Designing a minibinder against an archaeal flavin reductase-like protein

The binder covered a surface on which exposed strand edges and a hydrophobic patch were bordered by short helices and arginine-bearing loops. This surface belonged to a flavin reductase-like domain-containing protein from Candidatus Micrarchaeota. No binding measurements were used here, and all structures and outcomes were computed.

Target sequence: MEYDYKLLYPRQVVLVTSQSGEKRSIIALAWHCPLSFKPPLIGIAVGKTRFSHYLITEGREFVLSIPTENMESKVMSVGSRSGKDVDKFSAFGLTPLKADVVKPPLIKECLINLECRVAAELDAGDHTLFVGEVVATHASATKDKLLFDMGGRNFFGIARE

Starting sequence of the 94-residue binder: GKKRKKFEIDVDGDEFELGGFQTVEDIILYKLEKLGLKKNSPTIFDIDIELELKNGEIKEYTLTSNDSNEVVDLVKKLKKKYKIKLIRIDAEEE

Structure prediction before any mutation:
């Protein structure tokens, strides 16, 4: 059996905001992982050709935001457009909130927002693995379902509890 | 009410790392399937396709179809013919 990356699916969907100067964007991705407790590190894999890759590389900061199942349509709209040409918050009905520490905004509608500072990056072929130190954590008390990517153009929701 | 969906796709500028979405065509199929336009659907749709080319020119195409593969096949042909920046699709139930 030949390797297919979808053998590692289903995976939780996250949104990642990034900013450099006045330019900002949101990328939808399933390729993320916890890496360390102390310091608190997470990893995200971002394709080298994505506008968000440029913004994270230049800005050295990002916010990892966890959407709900109900946000599936907004996730797909965000992913279908480049932040180079459109402000995705206004275009797709997402509310930016000023972060406590980093420049990229939080996404108000998301259950969790993790403010991250890039601590390291690793060349991973056609992707870069960005290692982010979590410098602030925001969590909603809401008990909504999380959005999961099945790998076949479909999603499903999973309760956190 | 008749079902209708409008959407836009940046051909070389998408921003997601999600399985099942490797091409612009995958995004189109997803959007059309949500509208009820599948392979050989019982419902006929009027589909308007607007291309914004990288040089700024606008090209417009229309088709009537009950099969999402016909829409995808046309988009594939147009991607071979033009250097496309943005695809806008407006699909409406006939």
């Amino acid at each position: 059996m030949e390797y297919d990356y979808k053998l590692l699916y289903p995976r939780q969907v996250v949104l990642v905001t990034s900013q450099s100067g006045e330019k900002r964007s949101i990328i939808a991705l399933a390729w993320h992982c916890p890496l360390s407790f102390k310091p608190p590190l997470i990893g995200i894999a971002v394709g080298k050709t994505r506008f968000s890759h440029y913004l994270i590389t230049e800005g050295r900061e990002f916010v990892l935001s966890i959407p709900t199942e109900n946000m599936e349509s907004k996730v797909m709209s965000v992913g279908s457009r480049s932040g180079k040409d459109v402000d995705k918050f206004s275009a797709f009905g997402l509310t930016p909130l000023k972060a406590d520490v980093v420049k990229p905004p939080l996404i108000k509608e998301c259950l969790i927002n993790l403010e991250c500072r890039v601590a390291a990056e690793l060349d991973a072929g056609d992707h870069t693995l960005f290692v982010g130190e979590v410098v602030a954590t925001h969590a909603s008390a809401t008990k909504d379902k999380l959005l999961f990517d099945m790998g076949g153009r479909n999603f499903f929701g999973i309760a956190r509890e | 009410g008749k079902k209708r969906k409008k959407f836009e796709i940046d051909v070389d500028g998408d921003e997601f790392e999600l399985g099942g979405f490797q091409t612009v065509e995958d995004i189109i199929l997803y959007k059309l399937e949500k509208l009820g336009l599948k392979k050989n659907s019982p419902t006929i749709f009027d589909i308007d396709i607007e291309l914004e080319l990288k040089n700024g020119e606008i090209k417009e195409y229309t088709l009537t179809s009950n099969d999402s593969n016909e829409v995808v096949d046309l988009v594939k042909k147009l991607k071979k013919k033009y250097k496309i920046k943005l695809i806008r699709i407006d699909a409406e139930e006939e």

The binder's loop from Gly13 to Gln22 lay across the site, pairing with the target backbone at Ala28 and Ala30. On one side, the binder's first strand met target residues Ser80 to Ser82; on the other, its first helix faced target Glu72, Met76 and Arg153. Each variant was made from the working design, the best found up to that point.

1. The I44E variant was compared with the working design, and its predicted binding was equivalent. This binder loop position made no steady contact with the target as either isoleucine or glutamate, and the edit was not retained.

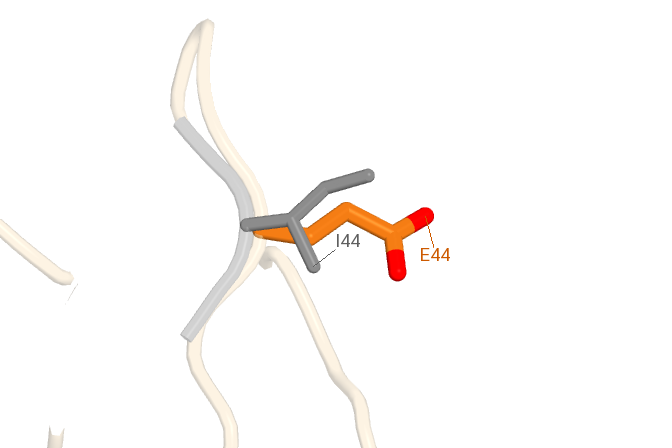
The I44E site, with no target residue near enough to draw; close-ups show old side chains in gray, new ones in orange and target residues in blue. Dashes in these pictures mark polar contacts in a single prediction; the text follows the consensus of the predictions, so the two can differ.

2. F16D and G19P were evaluated together, and the prediction was strongly unfavorable. Binder Phe16 had rested against target Ala28, Met76, Gly79 and Ser80, of which aspartate kept only Gly79, while adding a backbone hydrogen bond to Arg50. Proline, which has no amide hydrogen, lost the bonds from binder Gly19 to target Tyr9 and Asp149 and lay against Tyr5 and Trp31. Either edit could have disturbed the loop, and both were discarded.

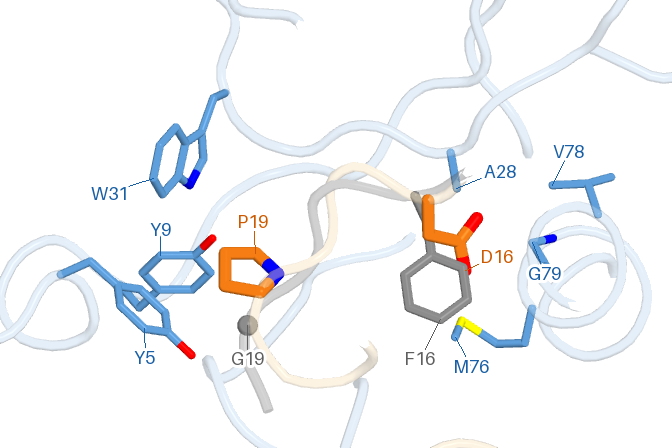
F16D and G19P with target Tyr5, Tyr9, Ala28, Trp31, Met76 and Gly79.

3. Binding after E17D was predicted to be weaker. Aspartate preserved the contacts of binder Glu17, including backbone pairing with target Ala28 and Ala30, a salt bridge to Arg50 and a hydrogen bond to His127. Elsewhere, binder Leu18 lost contact with target Asp149, and binder Asp26 its salt bridge to Arg153. The shorter side chain may have reached its partners only by shifting the loop, and Glu17 stayed.

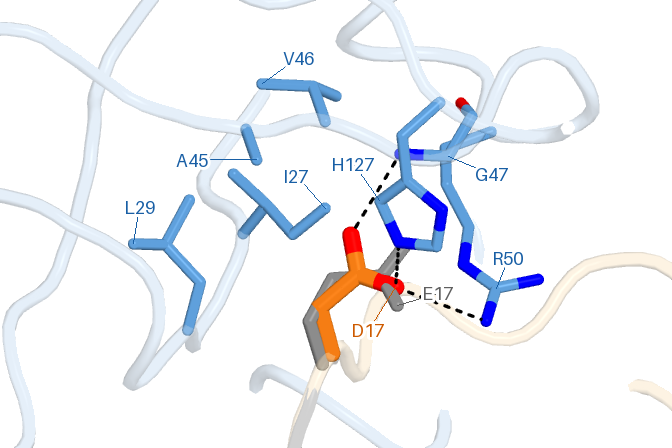
E17D with target Ile27, Leu29, Gly47, Arg50 and His127.

4. The G20S variant was judged a poorer binder in the models. Serine made hydrogen bonds to target Asp149 and the backbone from Gly151 to Arg153, but lost the direct backbone pairing of binder Gly20 with Gly151. The Leu18 and Asp26 contacts lost with E17D also disappeared. Glycine was kept, and may have allowed a loop shape worth more than the added bonds.

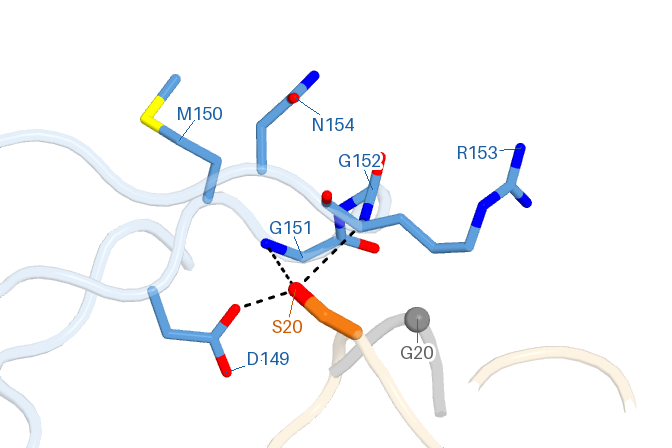
G20S beside target residues Asp149 to Asn154.

5. K31M and T62E were assessed jointly, and the computed effect was favorable. In the binder's first helix, Lys31 had only grazed target Met76, Ser77 and Ser80, whereas methionine settled against Met76. Binder position 62, on a strand, had no lasting target contact before or after. The hydrophobic contact was the likelier cause, although neither edit was tested alone. Both entered the working design.

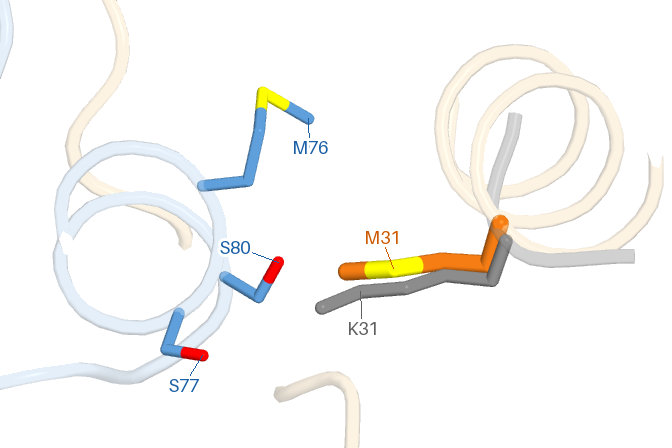
K31M with target Met76, Ser77 and Ser80.

6. Predicted binding after E17Q was about the same. Glutamine gave up the links to target Arg50 and His127, but kept the backbone pairing and added contact with Ile27 and a hydrogen bond to the Ala45 backbone. Taken with E17D, this suggested that length mattered more than charge here. Glu17 remained.

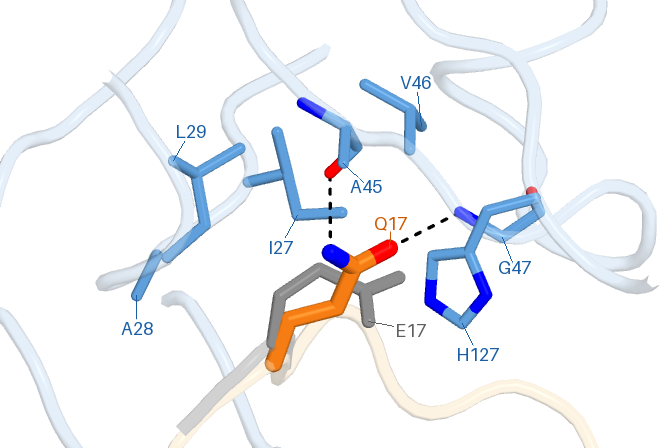
E17Q with target Ile27, Ala28, Leu29, Ala45, Val46, Gly47 and His127.

7. The variant carrying Q22L and E33H fell below the working design in predicted binding. Leucine could not reproduce the hydrogen bond from binder Gln22 to target Tyr5 and hardly reached that residue. Histidine lost the salt bridge from binder Glu33 to target Arg153, although binder Asp26 regained its own. The cost could not be divided between the edits, and neither was kept.

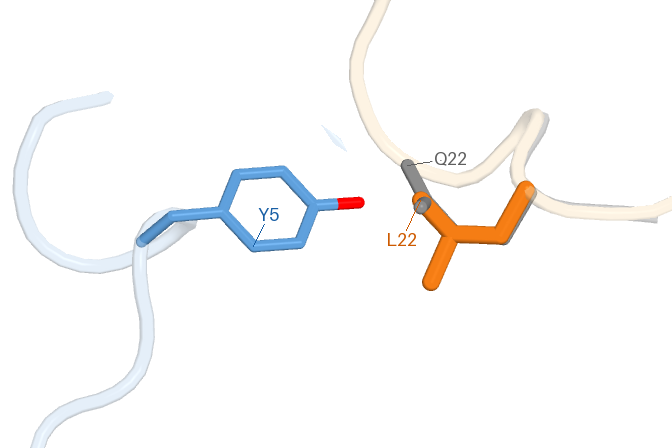
Q22L beside target Tyr5.

8. D14G was evaluated next, and the prediction was favorable. The salt bridge from binder Asp14 to target Arg50 gave way to a backbone hydrogen bond with the same arginine. Along the loop, binder Glu15, Phe16 and Glu17 gained contact with target Ser82, Ala28 and His127, respectively, while Phe16 left Met76. Glycine's flexibility perhaps let the loop sit more closely, and the edit was carried forward.

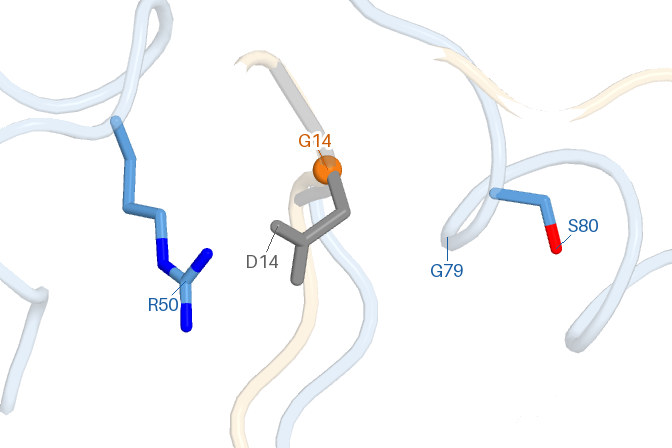
D14G with target Arg50, Gly79 and Ser80.

9. Binding after D26Y was expected to be weaker. Binder Asp26 had formed a salt bridge with target Arg153 in the current working design; tyrosine lay against Arg153 and Gly152 but offered no opposing charge. The three loop contacts gained with D14G were also lost, so charge may not have been the whole explanation. The edit was dropped.

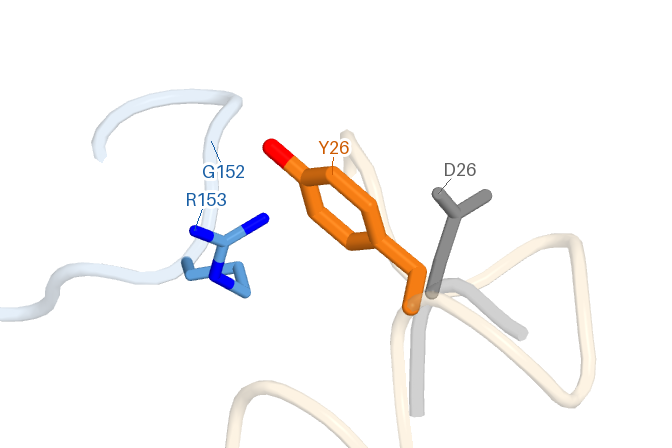
D26Y with target Gly152 and Arg153.

10. The variant combining G19W and L29Y was predicted to bind far worse. Tryptophan spread over target Tyr5, Lys6, Tyr9 and Met150 to Gly152, but the backbone pairings of binder position 19 with Arg153 and of Gly20 with Gly151 were lost. Tyrosine at binder position 29 touched Arg153 much as leucine had. Crowding by the tryptophan seemed the likelier cause, though it was not isolated, and both edits were set aside.

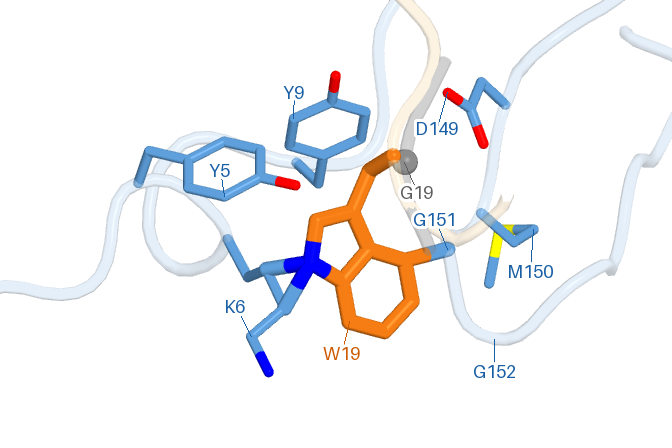
G19W with target Tyr5, Lys6, Tyr9 and Asp149 to Gly152.

11. G14D and L74K were examined together, with an unfavorable computed result. Aspartate restored the salt bridge to target Arg50 but undid the three loop contacts gained with glycine. Binder position 74, in the second helix, made no steady target contact in either form. The result agreed with D14G, although the lysine could have contributed by affecting the fold. Neither edit was adopted.

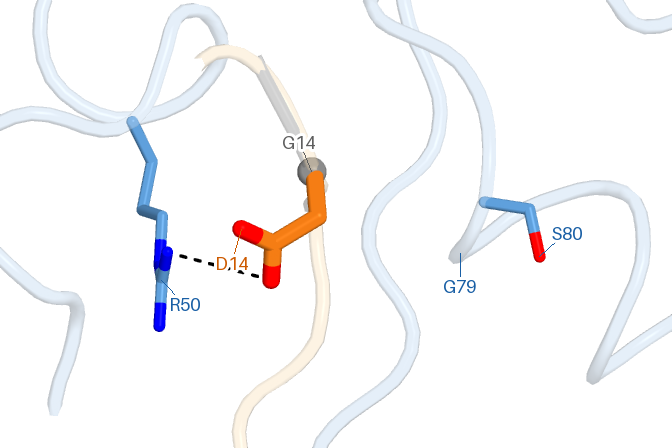
G14D with target Arg50, Gly79 and Ser80.

12. Modelled binding after L18E was much weaker. Binder Leu18 had nestled among target Val13, Ala28, Leu29, Asp149 and Phe155. Glutamate left all of these, touching Trp31 and making a backbone hydrogen bond to Tyr9, while binder Gly19 and Gly20 lost bonds to target Asp149 and Gly151. A carboxylate was presumably ill suited to a hydrophobic pocket beside an aspartate, and leucine was retained.

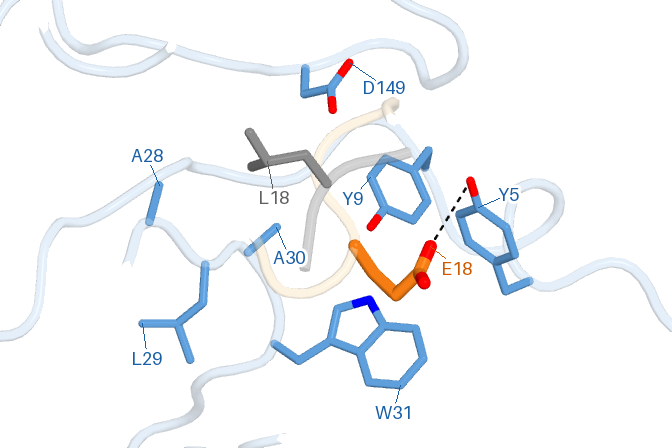
L18E with target Tyr5, Tyr9, Ala28 to Trp31 and Asp149.

13. The D10W variant was judged far worse than the working design in predicted binding. In the binder's first strand, Asp10 had paired with the backbone of target Ser80, formed a salt bridge with Arg81 and hydrogen-bonded to the Ser82 backbone. Tryptophan merely leaned on Arg81. Losing this network apparently outweighed any relief from repulsion by target Asp85, and the edit was rejected.

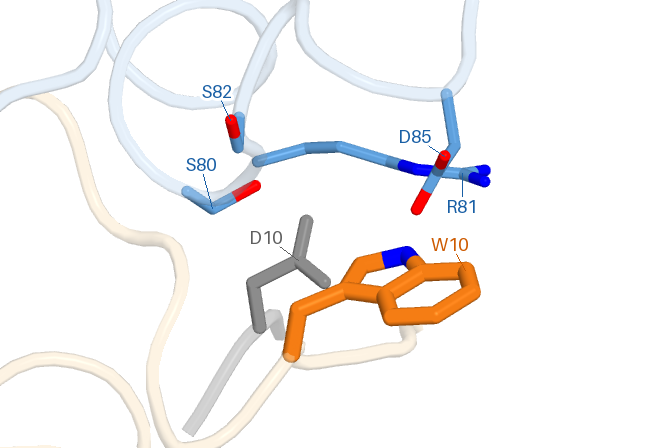
D10W with target Ser80, Arg81, Ser82 and Asp85.

14. F16L was evaluated alone, and the predicted effect was favorable. Binder Phe16 had touched target Ala28 and Gly79, with a backbone hydrogen bond to Arg50. Leucine instead lay against Met76 and Gly79 and paired with the Gly79 backbone, while binder Glu17 gained contact with target Ile27 and Arg50. A smaller side chain that remained hydrophobic seemed to fit better, and it joined the working design.

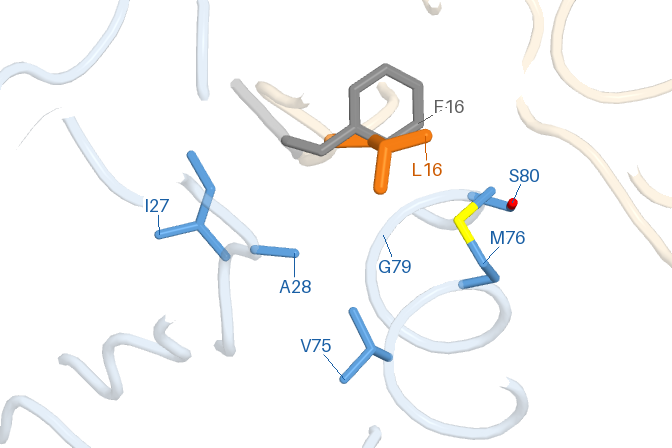
F16L with target Ile27, Ala28, Val75, Met76, Gly79 and Ser80.

15. Binding after F21Y was predicted to be much weaker. Tyrosine kept the contacts of binder Phe21 with target Met76, Arg153 and Phe155 and added a hydrogen bond to the Arg153 backbone. However, binder Leu18 lost contact with target Ala28, and binder Gly19 its pairing with Arg153. Accommodating the hydroxyl may have displaced the loop, though the contacts did not fully explain so large a loss. Phe21 stayed.

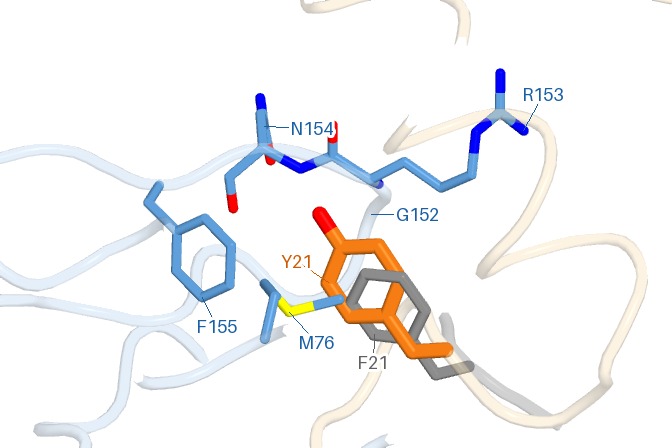
F21Y with target Met76 and Gly152 to Phe155.

The best design overall carried D14G, F16L, K31M and T62E. It was predicted to bind far better than the starting design, and its interface was modelled with confidence.

Final sequence: GKKRKKFEIDVDGGELELGGFQTVEDIILYMLEKLGLKKNSPTIFDIDIELELKNGEIKEYELTSNDSNEVVDLVKKLKKKYKIKLIRIDAEEE

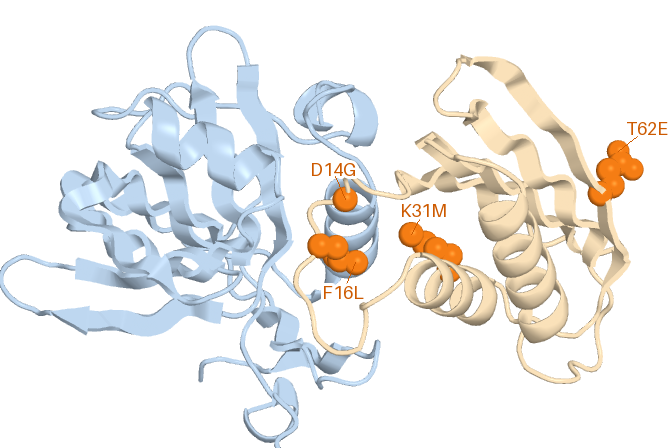
The final complex, with the target in pale blue, the binder in pale orange and side chains that differ from the start as orange spheres.

The predictions favored a binder whose central loop followed the target backbone closely, with glycine at positions 14, 20 and probably 19, and the longer glutamate or glutamine rather than aspartate at 17. Its hydrophobic contacts were best supplied by Leu18 in the pocket at target Val13 and Phe155, and by Leu16, Phe21 and probably Met31 around target Met76. At the edges, the models preferred binder Asp10 facing target Arg81 and binder Asp26 facing target Arg153, with less certain support for Gln22 beside target Tyr5. They argued against charge in the Leu18 pocket, a hydroxyl on Phe21, aromatic rings in place of those two aspartates, and extra side-chain contacts made at the expense of backbone pairing.